The antibody Fv described here covers a sheet of strands and its adjoining loops on a DUF7668 domain-containing protein from Maribacter. This surface is rich in acidic side chains, with aromatic and aliphatic ones exposed among them.

Target sequence: MIDNDMHQLAYNLNNELLDYINHRNLNKLNSNYGITSAMFEEIEEVINDVGVDLKKVGLKIKGGKLLDIWEFDELNGYGVEVDLITINGERTDLTLITELDKVGEGYKLEYRQLGVM

Starting design: VH: DVQLQESGPSLVKPSQTLSLTCSVTGDSVSSNSWSWIRKFPGNRLEYMGYVFVSGSTNYNPSLKSRISITRDTSKNQYYLDLNSVTTEDTATYYCANLFLNYWGQGTLVTVSA VL: DIVLTQSPATLSVTPGNSVSLSCRASQSVGDKLHWYQQKSHESPRLLIKYAKTLVSGIPSRFSGSGSGTDFTLSINSVETEDFGMYFCQQRDSPNRTFGGGTKLEIK

Predicted starting complex, target first:
């Protein structure tokens, strides 16, 4: 069972990551999430392939129960699956997959993949 | 295009370990998350677990004590090991991606004495 | 674990008629309910995602409805290629689960 603080942390950090993606903040993507310009180009290709043009509309977390966080069985950390919609509310096929890894007394969000269902 | 292919023995004796390989082509095994699913006689499907892109795993609670999902990025493969099998583990085993929109062809494994 | 109960277990239909298949969840899964078709000797194929969204390439005679605990897969004017097994699957808990399936067969 994931407590409210962990769920809120995951939500806030995935929103921050999405904000950097939406605004093409390559400096922050790299410094905060280790996302190089080459990795971001791949992310954009996945988004474009599902028919979303980031230049016209951004992505946001689909509300309610669509942010899923699970503690891993064999590692000390959490997997996070984040279903995405467009800022104007249109459904996408995209799921952002991230992890919360323990670092000292806190957690760091790591980008893992952008999946398509 | 991503393609998944199961391989391994078709017959395993009770108490042994069932070991299967999923060979991935058209994508890197280290770039995605991957699942194992099985279908029992009588057409019941059971999600067995997955390995995340990071290598972390999550398993069906009914199998946690005897399942292991691992991968080998140099061979572009991932694996299922199921320990201490019984005849109730007879099933068709599928590899698939995390979202279950790409599936292998399936491989029937019979557990019998 | 979330239990998905599909009914009926078997549904016999004459091609050209329409059918509805039921999936009921033991607790709410929101819209994280997906429908798969599996024909003999084939792997499962995703038909409907997120309860209502038709997957690209799937014929428009398939549709999905429902949310929370009660879900329906509808097939308008069943064709001979539609016979086989249909499974619902949920993704709203740590342990993903499938329903027991509905066999669609020719009457």
């Amino acid at each position: 069972m994931i407590d409210n603080d962990m769920h809120q942390l995951a939500y806030n950090l995935n929103n921050e990551l999405l904000d950097y993606i939406n605004h093409r903040n390559l400096n922050k993507l790299n410094s905060n999430y280790g996302i190089t310009s080459a990795m971001f180009e791949e992310i954009e290709e996945v988004i474009n392939d599902v028919g979303v043009d980031l230049k016209k509309v951004g992505l946001k977390i689909k509300g309610g129960k669509l942010l899923d966080i699970w503690e891993f069985d064999e590692l000390n950390g959490y997997g996070v699956e984040v279903d995405l919609i467009t800022i104007n509310g249109e459904r996408t096929d995209l799921t952002l997959i991230t992890e919360l890894d323990k670092v000292g007394e806190g957690y760091k969000l790591e980008y893992r993949q952008l999946g398509v269902m | 295009d991503v393609q998944l292919q199961e391989s391994g023995p078709s017959l395993v004796k009770p108490s042994q370990t069932l070991s299967l390989t999923c060979s991935v082509t058209g994508d890197s095994v280290s770039s995605n998350s991957w699942s194992w699913i099985r279908k029992f006689p009588g057409n019941r499907l059971e999600y067995m677990g997955y390995v995340f892109v990071s290598g972390s795993t999550n398993y069906n609670p009914s199998l946690k004590s005897r399942i292991s999902i691992t991968r080998d990025t140099s061979k572009n493969q991932y694996y299922l090991d199921l320990n201490s099998v019984t005849t109730e583990d007879t099933a068709t085993y599928y590899c698939a991606n995390l979202f279950l929109n790409y599936w292998g062809q399936g491989t029937l494994v019979t557990v019998s004495a | 674990d979330i239990v998905l109960t599909q009914s009926p277990a078997t549904l016999s239909v004459t091609p050209g008629n329409s059918v509805s298949l039921s999936c009921r969840a033991s607790q709410s899964v929101g819209d994280k309910l997906h429908w798969y078709q599996q024909k003999s000797h084939e792997s499962p194929r995703l038909l409907i995602k997120y309860a209502k969204t038709l997957v690209s390439g799937i014929p428009s005679r398939f549709s999905g409805s429902g949310s929370g605990t009660d879900f329906t897969l509808s097939i308008n004017s069943v064709e001979t290629e539609d016979f086989g097994m249909y499974f619902c699957q949920q993704r709203d808990s740590p342990n993903r689960t499938f329903g027991g399936g509905t066999k669609l067969e020719i009457k």

Nothing was measured at the bench: every structure and outcome here is a computer prediction. Numbering runs sequentially along each chain, and residues without a heavy-chain or light-chain label belong to the target. Each candidate is built on the current lead, initially the starting design, and compared with it.

The first candidate makes heavy-chain G55A, at a CDR-H2 glycine with no steady target contact. The result is a predicted gain. The alanine only grazes E74, but its neighbours form new hydrogen bonds to N76, E74 and the E71 backbone, so it may help by steadying the loop. This becomes the current lead.

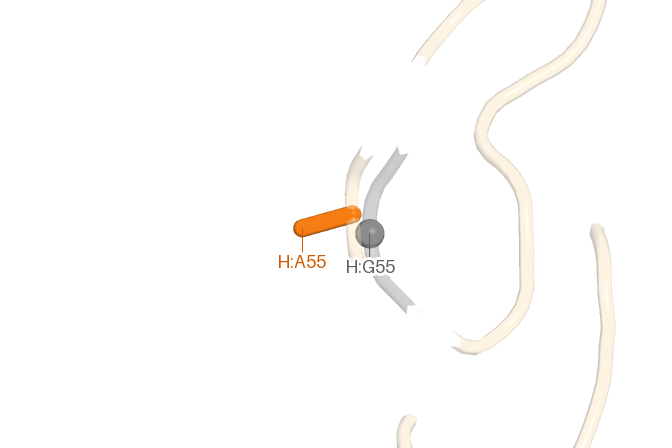
Heavy-chain G55A, with no target residue near enough to draw; close-ups show old side chains in gray, new ones in orange and target residues in blue. In every panel, a dashed line is a polar contact in that particular model; the description keeps to bonds found in a majority of the models.

Heavy-chain N58G removes a CDR-H2 side chain from a residue that hydrogen-bonds to W70 and the E71 backbone and rests against F72. Predicted affinity decreases. Glycine merely brushes D73, and the lost contacts probably explain the drop.

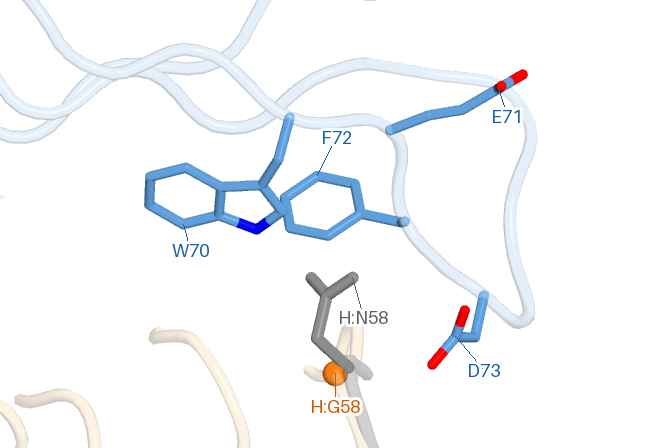
Heavy-chain N58G beside W70, E71, F72 and D73.

The next candidate combines heavy-chain S54N, N58E and F99Y with light-chain Y50K. The old residues touch, respectively, E99; W70 through F72; T95, I97 and G115; and D83 and M117. It is predicted to bind much more weakly. The new glutamate pairs with R112 and the lysine with D93, but the pose shifts and heavy-chain F52 leaves F72, G79 and I97. The new salt bridges apparently cannot offset that disruption.

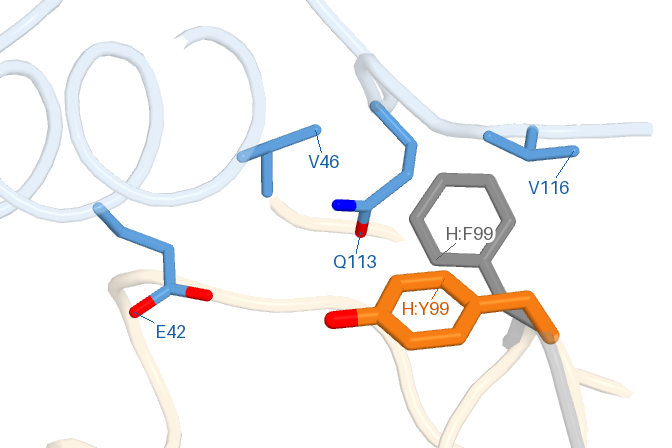
Heavy-chain F99Y with E42, V46, Q113 and V116, the old binder superimposed on the new pose.

Heavy-chain N58H puts a ring in place of the asparagine that engages W70, E71 and F72. This brings a large predicted loss. Histidine only skims W70 and D73, and heavy-chain S56 loses its bond to N76, suggesting a poor fit in the loop as it now stands.

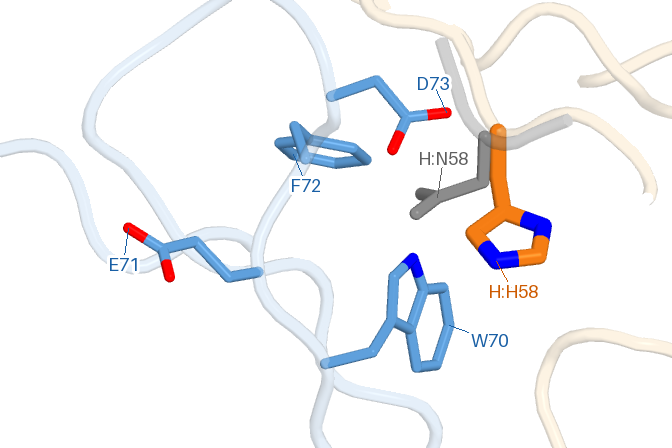
Heavy-chain N58H near W70, E71, F72 and D73.

Heavy-chain S54Q, S56N and T57R come with light-chain R96F. The heavy-chain trio bonds to E99, N76, D73 and E74, while the light-chain arginine pairs with E81. The candidate comes out far behind in the prediction. The new asparagine reaches E99 and the new arginine E74, but the E81 salt bridge disappears, as does that between light-chain R91 and D83. Leaving those acids without these partners is one plausible cause.

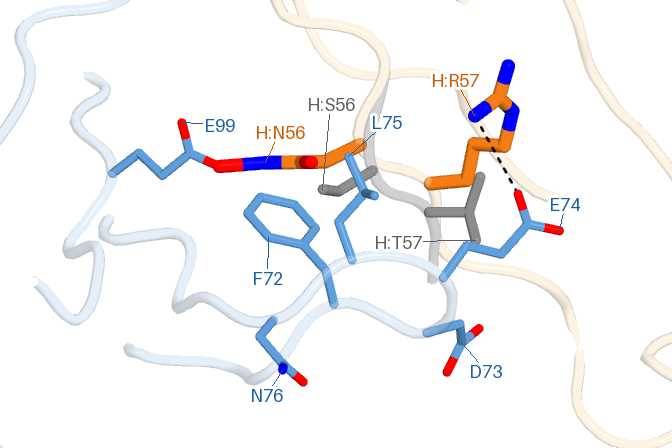
Heavy-chain T57R and S56N along F72, D73, E74, L75, N76 and E99.

Heavy-chain F99Y, now alone, adds a hydroxyl to the CDR-H3 ring lying against T95, I97 and G115. It is predicted to be deleterious. Tyrosine keeps T95 and I97 and trades G115 for M117, which explains little; perhaps the hydroxyl is costly to bury on this largely nonpolar patch.

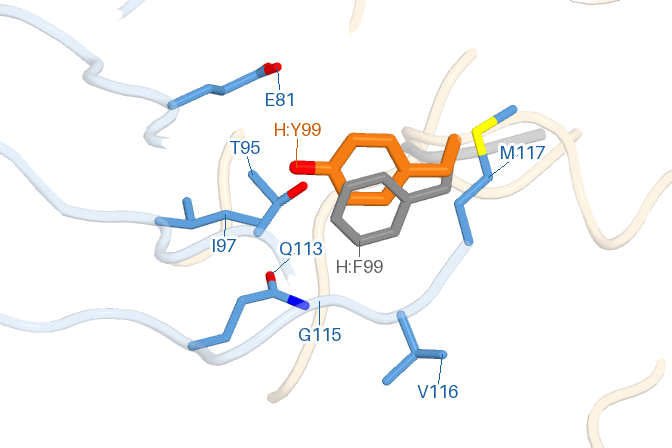
Heavy-chain F99Y among T95, I97, G115, V116 and M117.

Heavy-chain S56R and F99M are joined by light-chain P94G. The serine touches F72 and bonds to N76, the phenylalanine covers T95, I97 and G115, and the CDR-L3 proline leans on W70. Predicted affinity increases. Arginine lies along F72 and E74, bonds to N76 and forms salt bridges with E99 and D101, despite the nearby positive charge of R112. Methionine settles against M117, and glycine hardly meets W70. The arginine looks well matched to these acids, though the replacements cannot be credited separately here. All three enter the current lead.

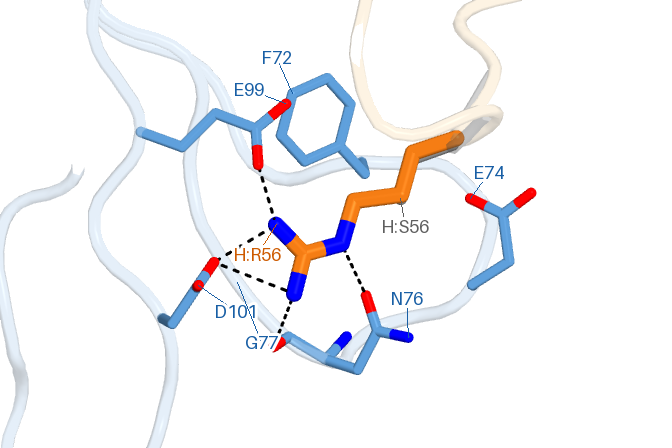
Heavy-chain S56R with F72, E74, N76, E99 and D101.

Heavy-chain S33G trims a CDR-H1 serine that bonds to Q113 through both backbone and side chain. The change is predicted to be neutral, and the current lead stays. The backbone bond survives, so the hydroxyl seems dispensable.

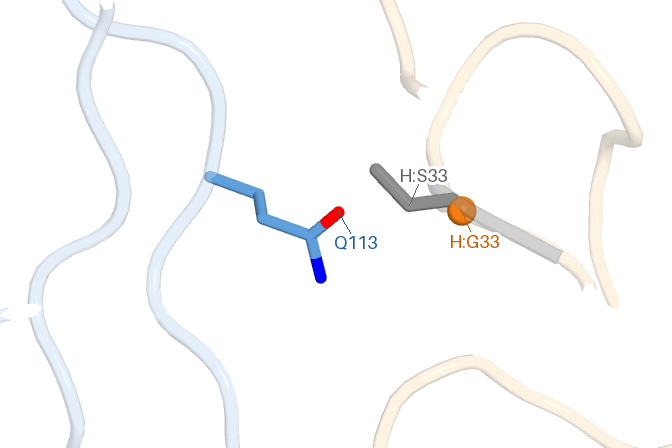
Heavy-chain S33G next to Q113.

Heavy-chain R56G replaces the arginine spanning F72, N76, E99 and D101. With it come light-chain S93M, at a serine whose backbone bonds to D68, and light-chain G94P, at the edge of W70. Predicted affinity falls sharply. Methionine contacts D68, W70 and E81, but the arginine's salt bridges vanish and neighbouring bonds to D73 and E74 go too, which likely outweighs the added surface.

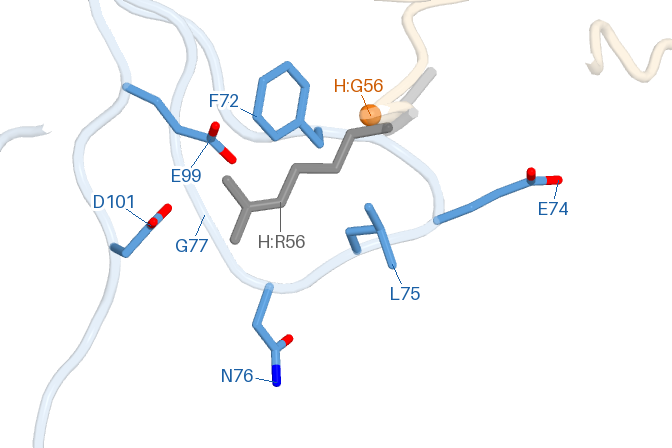
Heavy-chain R56G facing F72, E74, N76, E99 and D101.

Heavy-chain N58D and L98F accompany light-chain D31K and S93A. In that order, the old residues contact W70 and D73, graze E81 and I97, pair with K62 and R91, and bond to D68. A large predicted loss follows. Phenylalanine fills in against W70, E81 and I97, but the new aspartate sits near acidic D73, the lysine finds no steady partner and the alanine loses the D68 bond. Mismatched charges are a reasonable suspect.

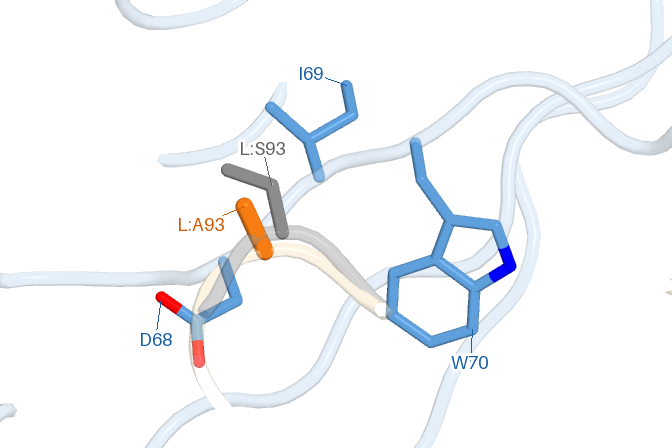
Light-chain S93A beside D68, I69 and W70.

Heavy-chain N32Y, F52Y and T57Q alter an asparagine bonded to Q113, a ring seated among W70, F72, I97 and E99, and a threonine bonded to D73 and E74. The candidate is predicted to bind more weakly. Heavy-chain Y52 keeps the same neighbours, but heavy-chain Y32 touches Q113 without bonding, and glutamine retains only the backbone link to D73. The thinner hydrogen-bond network may be responsible.

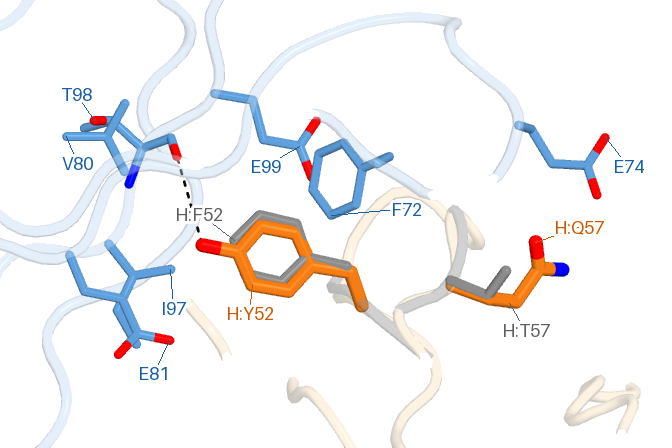
Heavy-chain F52Y and T57Q with F72, E74, I97 and E99.

Heavy-chain S33L, R56L and L98F change the serine bonded to Q113, the arginine paired with E99 and D101, and the leucine just reaching E81 and I97. This set comes out behind in the prediction. The new side chains make close contacts with Q113, I97, F72 and W70, but the serine's and arginine's polar bonds are gone. Hydrophobic bulk seems an inadequate substitute.

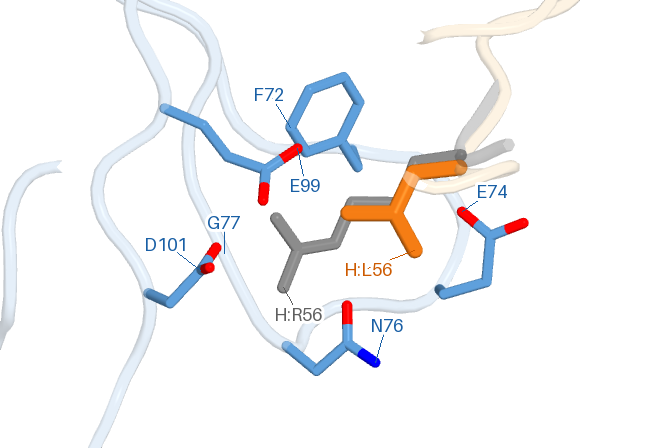
Heavy-chain R56L near F72, E74, N76, E99 and D101.

Light-chain G94D introduces an acid where glycine lightly touches W70. It is predicted to be strongly deleterious. Aspartate touches W70 just as lightly, so its own contacts offer no explanation. An extra negative charge near this acidic face, or a changed loop shape, could be at work.

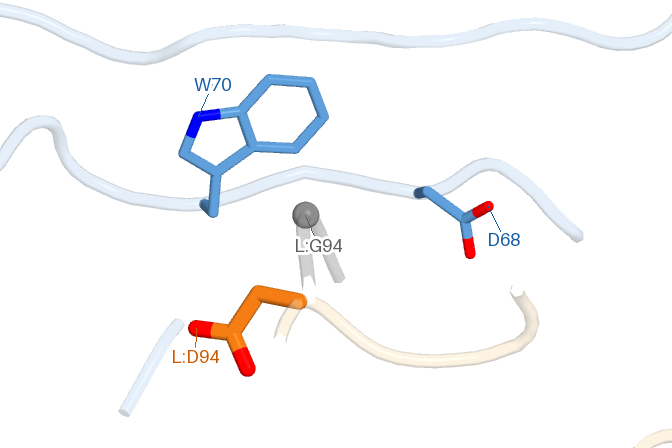
Light-chain G94D with D68 and W70.

Heavy-chain F52H and N58G are combined with light-chain S93F and G94P. All the old residues but the serine, which bonds to D68, touch W70; the phenylalanine also meets F72, I97 and E99, and the asparagine D73. The outcome is a predicted loss. Histidine bonds to E99 but gives up W70 and I97, while glycine and proline also leave W70. The new light-chain phenylalanine reaches W70, apparently without compensating.

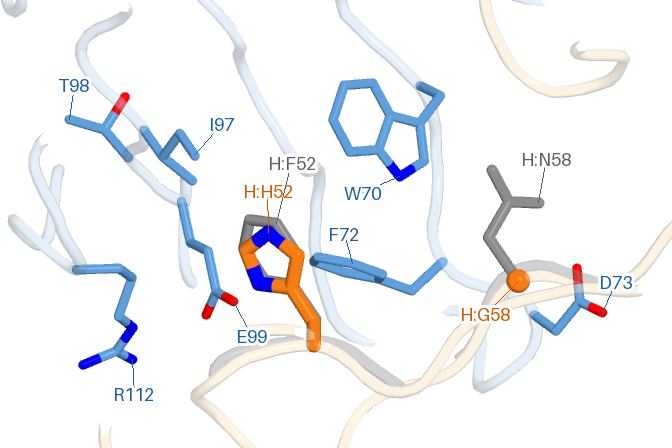
Heavy-chain F52H and N58G around W70, F72, D73, I97 and E99.

Heavy-chain A55E and N58H arrive with light-chain D92N and S93F. The alanine grazes E74, the asparagine contacts W70 and D73, the aspartate lies near like-charged D68, and the serine's backbone bonds to D68. This candidate is predicted to bind more tightly, and all four replacements pass into the current lead. The new asparagine removes a likely repulsion, and phenylalanine keeps the backbone bond while lying against D68. Glutamate still only grazes E74. Histidine now preserves the W70 and D73 contacts, so its earlier showing may reflect different surroundings. No single replacement can claim the credit.

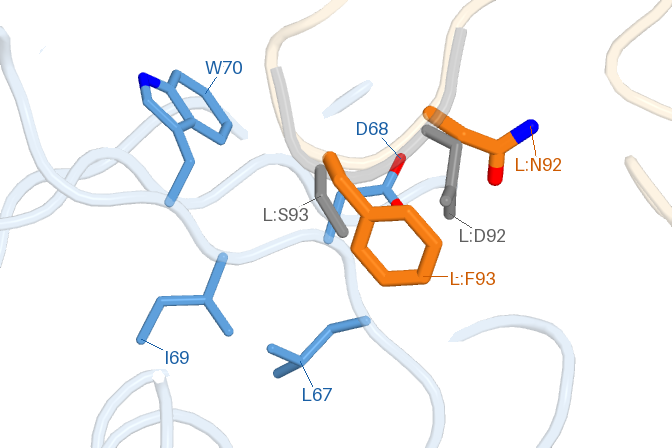
Light-chain S93F and D92N beside L67, D68, I69 and W70.

Heavy-chain R56S restores the original serine in place of the arginine that contacts F72, E74, N76, E99 and D101. Predicted affinity decreases. Serine still touches F72 and bonds to N76, but the salt bridges and some neighbouring bonds to D73 are lost. As a lone replacement, it is the clearest evidence that the arginine contributes.

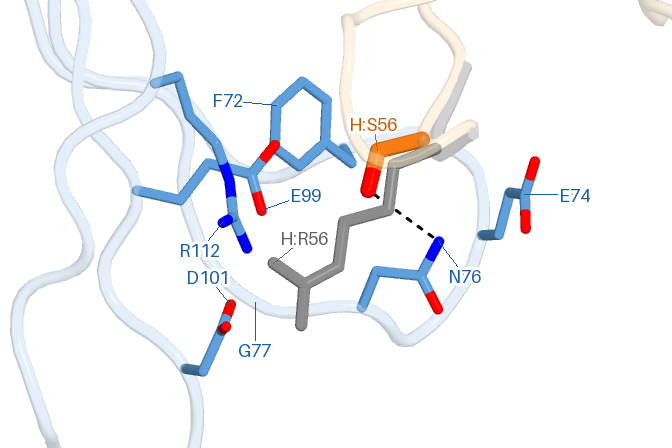
Heavy-chain R56S with F72, N76, E99, D101 and R112.

The best design overall carries heavy-chain G55E, S56R, N58H and F99M with light-chain D92N, S93F and P94G. It comes out far ahead of the start in the prediction, with a confidently modelled interface.

Final design: VH: DVQLQESGPSLVKPSQTLSLTCSVTGDSVSSNSWSWIRKFPGNRLEYMGYVFVSERTHYNPSLKSRISITRDTSKNQYYLDLNSVTTEDTATYYCANLMLNYWGQGTLVTVSA VL: DIVLTQSPATLSVTPGNSVSLSCRASQSVGDKLHWYQQKSHESPRLLIKYAKTLVSGIPSRFSGSGSGTDFTLSINSVETEDFGMYFCQQRNFGNRTFGGGTKLEIK

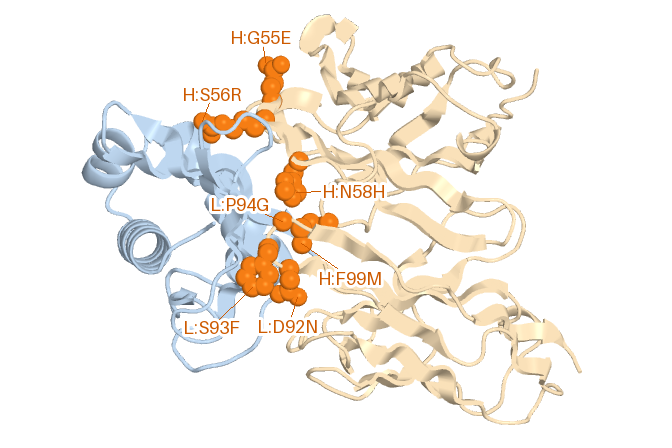
The final complex, with the target in pale blue, the binder in pale orange and side chains differing from the start as orange spheres.

The predictions favor a binder that meets this target's acids with positive or neutral polar groups while covering its hydrophobic patches. CDR-H2 carries much of the interface: arginine at heavy-chain 56 for E99 and D101, threonine at 57 for D73 and E74, phenylalanine at 52 against W70, F72 and I97, and a side chain at 58 that stays against W70. Heavy-chain 99 suits a nonpolar residue, with methionine lying near M117. Light-chain R91 and R96 pair with D83 and E81, and the best design has neutral light-chain residues 92 to 94 by D68 and W70, though most of these light-chain choices were never tested singly. The predictions disfavor an acid at light-chain 94, tyrosine at heavy-chain 99, glycine at heavy-chain 58, and trading the heavy-chain 56 arginine for a small or hydrophobic residue.